# Nanobody variants against a bacterial TPP-binding domain protein

The target is a bacterial protein containing the TPP-binding domain of thiamine pyrophosphate enzymes. The site is a largely helical surface, flanked by loops, that mixes charged and hydrophobic side chains.

Target sequence: MMKRDDFLTVLARHRKDEVVVAVYSAAQELIQIAPHPLNYTFTGAMGQGSSHALGLALGRPDKRVIVLDGDGSLLMNLGSLVTIAHAAPGNLLHCLCRNGSYETNGAVPIPNRDKLSFTALAAAAGYRQVHAVSALDEWDRRLPEFIRAQGPVFVDIEMERGASYPEDFERLYDPACRDAFRQALKDST

Starting nanobody sequence: QVQLVESGGALVQPGGSLRLSCAASGFTSGLAKFGWYRQAPGKEREWVAGIFRNGGRTSYEDSVEGRFTISRDDARNTVYLQMNSLKPEDTAVYYCAALDAGPDRPLRYYWGQGTQVTVSS

Folding the sequences together gives this model.
Amino acid sequence: MMKRDDFLTVLARHRKDEVVVAVYSAAQELIQIAPHPLNYTFTGAMGQGSSHALGLALGRPDKRVIVLDGDGSLLMNLGSLVTIAHAAPGNLLHCLCRNGSYETNGAVPIPNRDKLSFTALAAAAGYRQVHAVSALDEWDRRLPEFIRAQGPVFVDIEMERGASYPEDFERLYDPACRDAFRQALKDST
Amino acid sequence: QVQLVESGGALVQPGGSLRLSCAASGFTSGLAKFGWYRQAPGKEREWVAGIFRNGGRTSYEDSVEGRFTISRDDARNTVYLQMNSLKPEDTAVYYCAALDAGPDRPLRYYWGQGTQVTVSS
């Protein structure tokens, strides 16, 4: 199993100009471990990260969009898998950072976690490709393929529960960061 | 290759302090982060603290936060763990680890051989 900070370190190692959407704890770590002008952290509500990523993917089909979703967050909006599969965004990589809990709700265990298969749910919803990764070296080796693959691609990444971090919601939601993202997206082609 | 060598493990009384060192040698330019892990007898290895090269960001496992401090000396390629207010529960072999995430090299975790810390009266 890998820690989320190692997962993000590998993402940064391979990343060029992809848009990365992240929420909650992943967003806090992303802005510190993998700072980038195309980080999108402005989703607000739990369960909406993949919906924002879909909108970005449809609005800019020339850009790769990677969303870092949590298993608790996905369960709160599970119907999004069907919506994304129907829209069929060829440029979307949907990463599930699975730790078996609702991190933002006091780390309450997700229901049926020992039997629940998110890969089966994504496949049944109609995702073009579905993968599972549990080792850091596998993530490092396969991430370039996932980024280039015809989407929507769903990757279930097994992780350790995240460590406590100093949170900085003022920095995370700073309007200057959102304006910089908008400008960086406009400038990228 | 990277080699990591820990030192500073000792027997200390509860409430005492200890400083561990981890000297890195070899091709160290690609090391993205250092970490301390520990393994008590009969238990799995667990993460204790980490420090990133860029920005010096540190993080701690909940049970040690406020008592332990990770730091680094880049000139000596050395990472330290200052352990204060030690408890018997802190008894373990402490391992240094480093992640090489340098471009154009295989991603690799390097591990030291460990140093024993024993907290007992």

All structures and binding effects here come from computation rather than measurement. Residues are numbered sequentially along each chain, not by an antibody scheme.

In the starting model, the binder's Lys33 in CDR1 pairs with target Asp5 and Asp6. CDR2 lies against target Asp5, Gln32, Ile33 and Tyr165, while CDR3 covers the target helix from Asp6 to Arg13 and reaches Leu136 and Asp140. Each variant is made from, and compared with, the template, meaning the best design so far.

## CDR2 at Gln32 and CDR3 at Arg13

Arg57Phe, in CDR2, is predicted to bind more tightly. The arginine hydrogen-bonds to target Gln32 and rests against Gln32 and Tyr165. Phenylalanine gives up the hydrogen bond, keeps both neighbours and adds target Ile33, which suggests that this surface suits a nonpolar ring. Binder Tyr60 also gains a backbone-to-backbone hydrogen bond with target Ser164. The mutation joins the template.

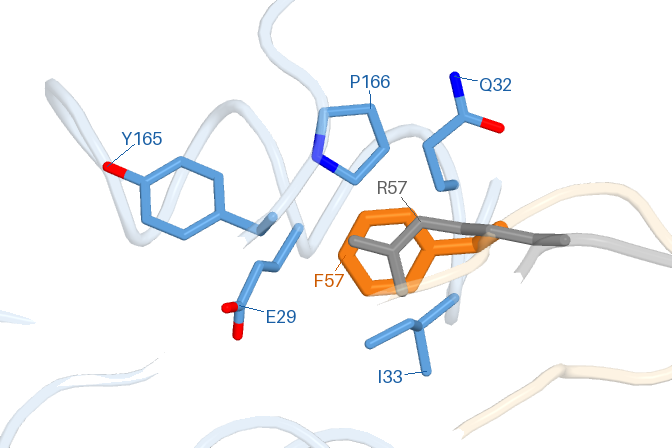
Arg57Phe, with the old side chain in gray, the new one in orange, and target residues including Gln32, Ile33 and Tyr165 in blue. The close-ups each come from a single predicted structure, whose polar contacts are dashed; the text follows the consensus of the predictions, so the two can differ.

Leu107Val, in CDR3, comes out behind in the prediction. Leucine nestles among target Val10, Arg13, Leu136 and Asp140. The shorter valine gains a backbone hydrogen bond to Asp140 but no longer reaches Arg13, and binder Glu65 loses a hydrogen bond to target Ser164. Valine probably fills the space less well, and Leu107 stays.

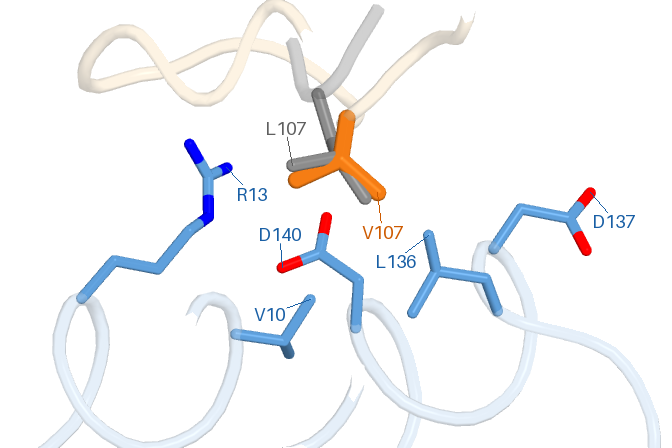
Leu107Val among target Val10, Arg13, Leu136 and Asp140.

With Ala101Leu, also in CDR3, the modelled interface deteriorates sharply. Alanine hydrogen-bonds through its backbone to target Arg13, whereas the leucine variant cannot be placed reliably on the target. The larger side chain may keep the loop from approaching closely enough.

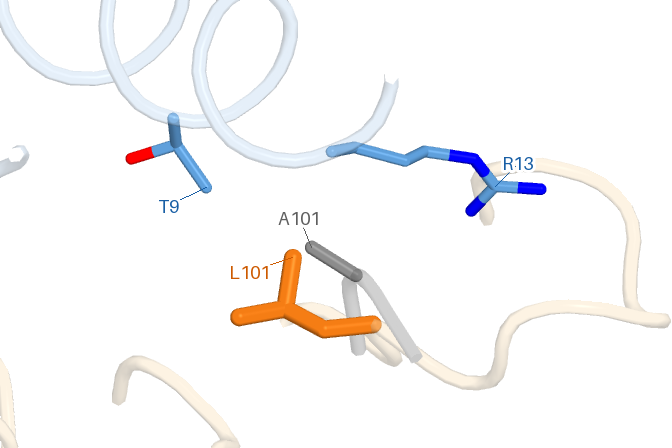
Ala101Leu beside target Thr9 and Arg13.

Ala101Gln is predicted to bind much more weakly. No dependable arrangement emerges in which to look for the backbone bond to target Arg13. Since a polar replacement fares like a nonpolar one, size is the likelier problem, and the template keeps Ala101.

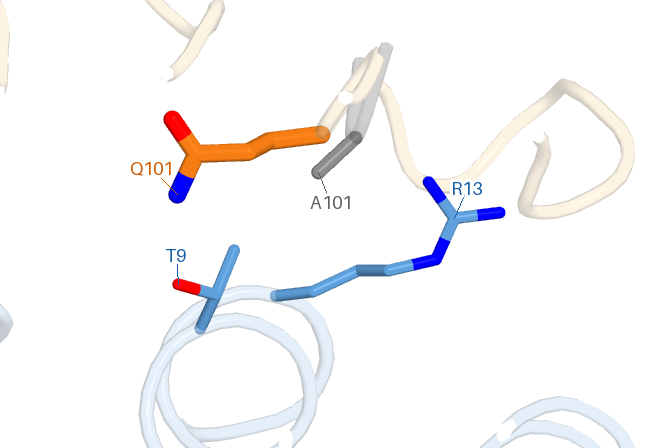
Ala101Gln beside target Thr9 and Arg13.

Gly102Ala, at the next CDR3 position, is predicted to boost binding greatly. Both residues make a backbone hydrogen bond to target Arg13, so the contacts do not explain the gain. Alanine allows fewer backbone conformations than glycine and may help hold the loop in its bound shape. It is carried forward alongside Phe57.

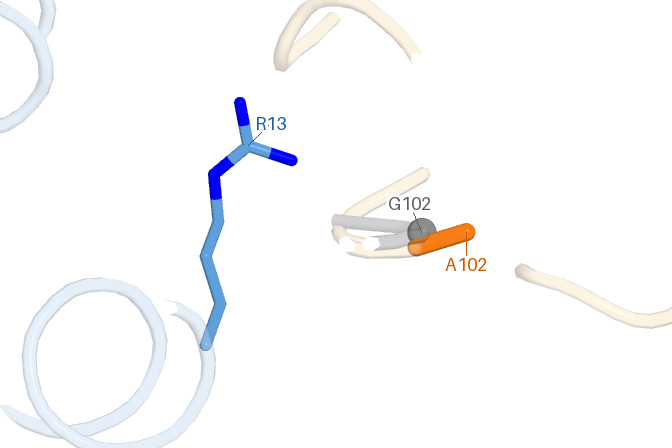
Gly102Ala next to target Arg13.

## The CDR2 rim and the aspartates facing CDR1

With Asn54Lys, in CDR2, the modelled interaction gets stronger. Asparagine only grazes target Gln32, and lysine brushes Gln32 and Pro35 just as lightly. Such marginal contacts leave the result unexplained, although longer-range attraction to the site's acidic residues is a possibility. Lys54 enters the template.

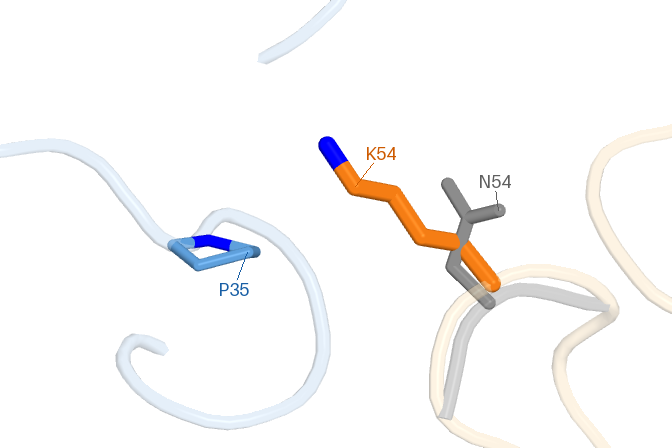
Asn54Lys near target Pro35.

Lys33Leu, in CDR1, falls far behind in the prediction. Lysine forms salt bridges with target Asp5 and Asp6, while the leucine variant has no trustworthy placement. A hydrocarbon side chain cannot offset those negative charges, which probably accounts for the loss. Lys33 is retained.

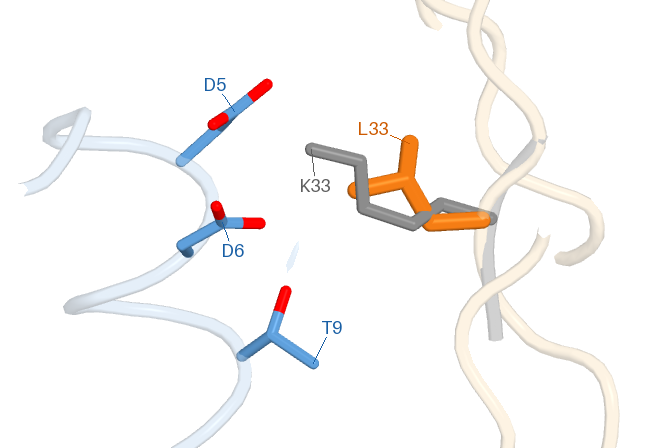
Lys33Leu laid onto the template's pose, with target Asp5, Asp6 and Thr9.

## CDR3 side chains along the target helices

Leu107Trp is predicted to diminish binding severely. Leucine fits among target Val10, Arg13, Leu136 and Asp140, but with tryptophan the binder's position becomes uncertain. The rigid double ring is presumably too large for this space, despite being hydrophobic. The template is unchanged.

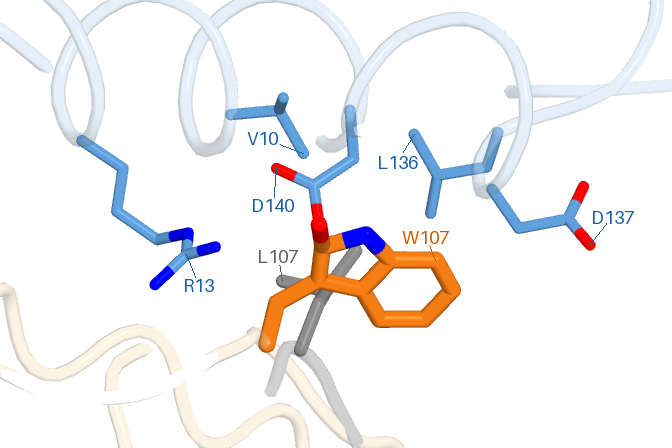
Leu107Trp among target Val10, Arg13, Leu136 and Asp140.

Ala101Tyr makes the modelled interaction far weaker. The template's backbone bond to target Arg13 gives way to a complex that cannot be modelled with confidence. Aliphatic, polar and aromatic replacements now agree, suggesting that this position has little room beyond alanine's methyl group. Ala101 stays.

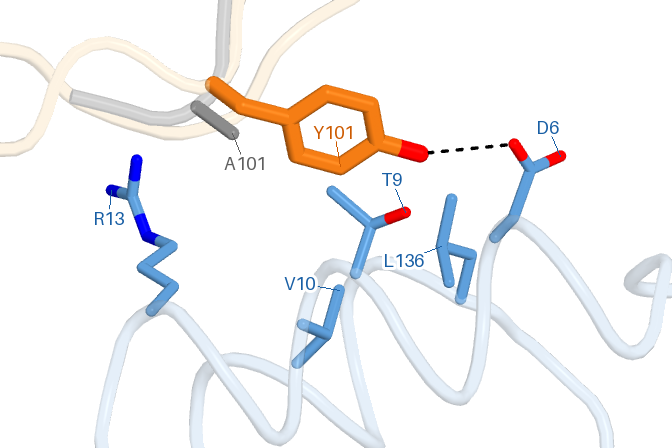
Ala101Tyr with target Asp6, Thr9, Val10, Arg13 and Leu136.

## CDR2 around target Ile33

Phe57Arg, which restores the starting residue, is predicted to bind far more weakly. In the current template, the ring touches target Glu29 as well as Gln32, Ile33 and Tyr165. Arginine hydrogen-bonds to Gln32 and the backbone of target Pro166 but loses Glu29 and Ile33, and binder Glu65 no longer rests on target Ser164. Broad contact from the ring appears to be worth more here than added hydrogen bonds, so Phe57 remains.

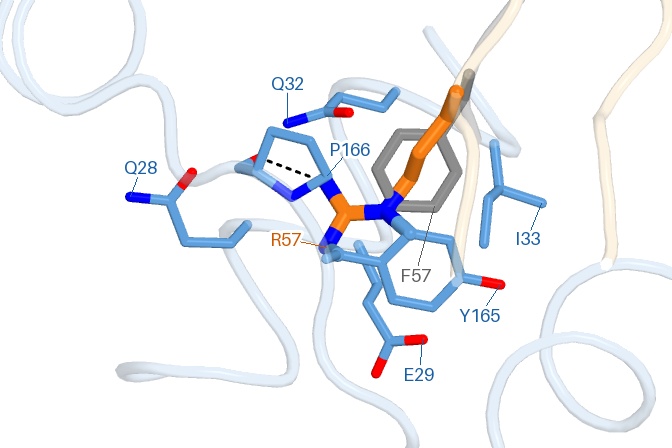
Phe57Arg with target Glu29, Gln32, Ile33, Tyr165 and Pro166.

With Phe52Gln, also in CDR2, the modelled interface deteriorates substantially. Phenylalanine lies against target Asp5 and Ile33; glutamine still touches Ile33 and hydrogen-bonds to Asp5. Elsewhere, binder Tyr60 and Glu65 lose their contacts with target Ser164, and binder Leu99 parts from target Thr9. These scattered losses suggest that the ring helps seat the whole nanobody, and Phe52 is kept.

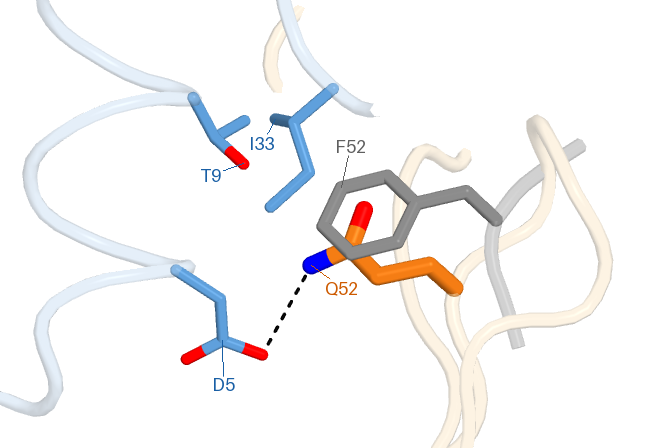
Phe52Gln with target Asp5, Thr9 and Ile33.

## The target's first helix and its neighbours

Leu107Val, now on the template carrying Ala102 and Lys54, comes out far behind in the prediction. Valine again trades contact with target Arg13 for a backbone hydrogen bond to Asp140. Binder Phe57 also loses target Glu29, and binder Glu65 loses target Ser164. Leucine's reach seems to matter in both backgrounds, and the mutation is dropped.

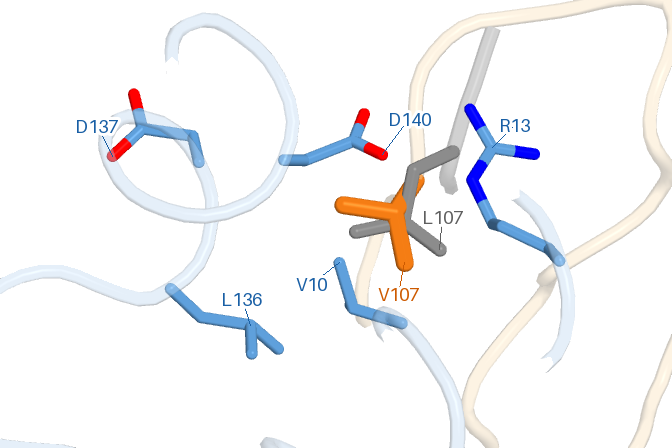
Leu107Val with target Val10, Arg13, Leu136, Asp137 and Asp140.

Pro106Gln, in CDR3, is predicted to diminish binding greatly. Proline makes only glancing contact with target Arg13, yet the glutamine variant finds no reliable bound position. Direct contact does not explain this. Proline's constrained backbone may shape the loop between binder Arg105 and Leu107, both of which engage Arg13. The template keeps Pro106.

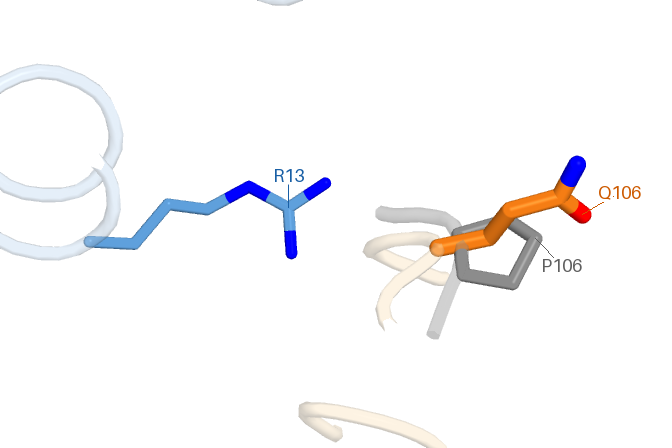
Pro106Gln laid onto the template's pose, beside target Arg13.

Phe52Tyr, in CDR2, leaves the modelled interaction much weaker. Tyrosine preserves the ring's contacts with target Asp5 and Ile33 and adds hydrogen bonds to the side chain and backbone of Asp5, so the contacts alone do not account for the drop. Both tyrosine and glutamine bring a polar group here, and removing its water may cost more than the new bonds repay. Phe52 stays.

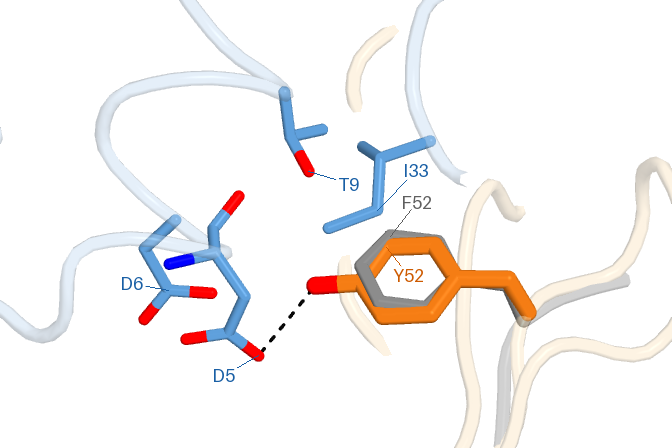
Phe52Tyr with target Asp5, Asp6, Thr9 and Ile33.

Tyr109Phe, in CDR3, is predicted to bind more weakly. Tyrosine leans on target Asp6 and hydrogen-bonds to it, whereas phenylalanine loses both interactions and touches target Leu136 instead. At this position the hydroxyl appears useful as a partner for the carboxylate, and Tyr109 is retained.

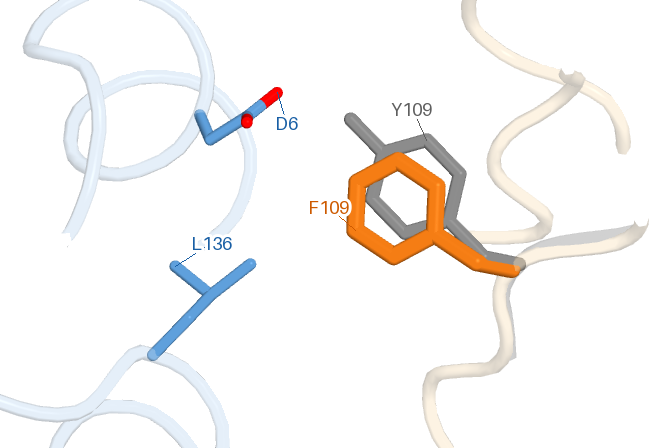
Tyr109Phe with target Asp6 and Leu136.

With Leu107Gln, the modelled interface deteriorates severely. Leucine's fit against target Val10, Arg13, Leu136 and Asp140 is replaced by an uncertain placement of the binder. Glutamine is close to leucine in size, so its polar amide is probably a poor match for Val10 and Leu136. The mutation is not kept.

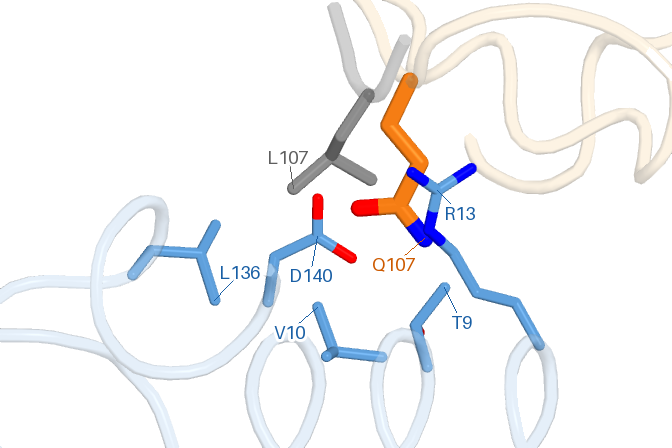
Leu107Gln laid onto the template's pose, with target Thr9, Val10, Arg13, Leu136 and Asp140.

## The whole interface

The best design overall is Asn54Lys + Arg57Phe + Gly102Ala. It is predicted to bind far more tightly than the starting nanobody, and its interface is modelled with confidence.

Final sequence: QVQLVESGGALVQPGGSLRLSCAASGFTSGLAKFGWYRQAPGKEREWVAGIFRKGGFTSYEDSVEGRFTISRDDARNTVYLQMNSLKPEDTAVYYCAALDAAPDRPLRYYWGQGTQVTVSS

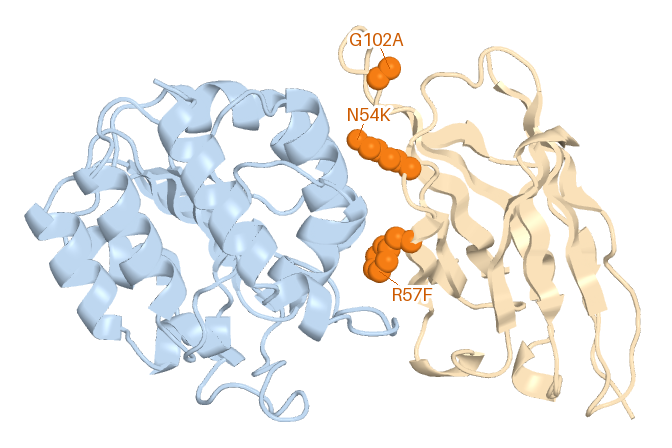
The final complex, with the target in pale blue, the binder in pale orange and the side chains that differ from the start as orange spheres.

The predictions favor a binder that meets the target's Asp5 and Asp6 with a positive charge at position 33, supported by a tyrosine hydroxyl at 109. Around target Ile33, they favor nonpolar rings at binder positions 52 and 57, and lysine is preferred to asparagine at rim position 54. The final model also has framework contacts, untested by mutation: binder Trp47 lies against target Lys3 and Ala163, and binder Tyr60, Asp62 and Glu65 gather around target Ser164.

In CDR3, the favored loop offers target Arg13 backbone hydrogen bonds from positions 101, 102 and 105, with alanines at 101 and 102 and proline at 106. Binder position 107 does best with leucine, a medium-sized hydrophobic side chain, ahead of shorter, bulkier or polar alternatives. The predictions argue against bulk at 101, losing the charge at 33, and introducing polar groups at 52 or 57, even when those groups form new hydrogen bonds.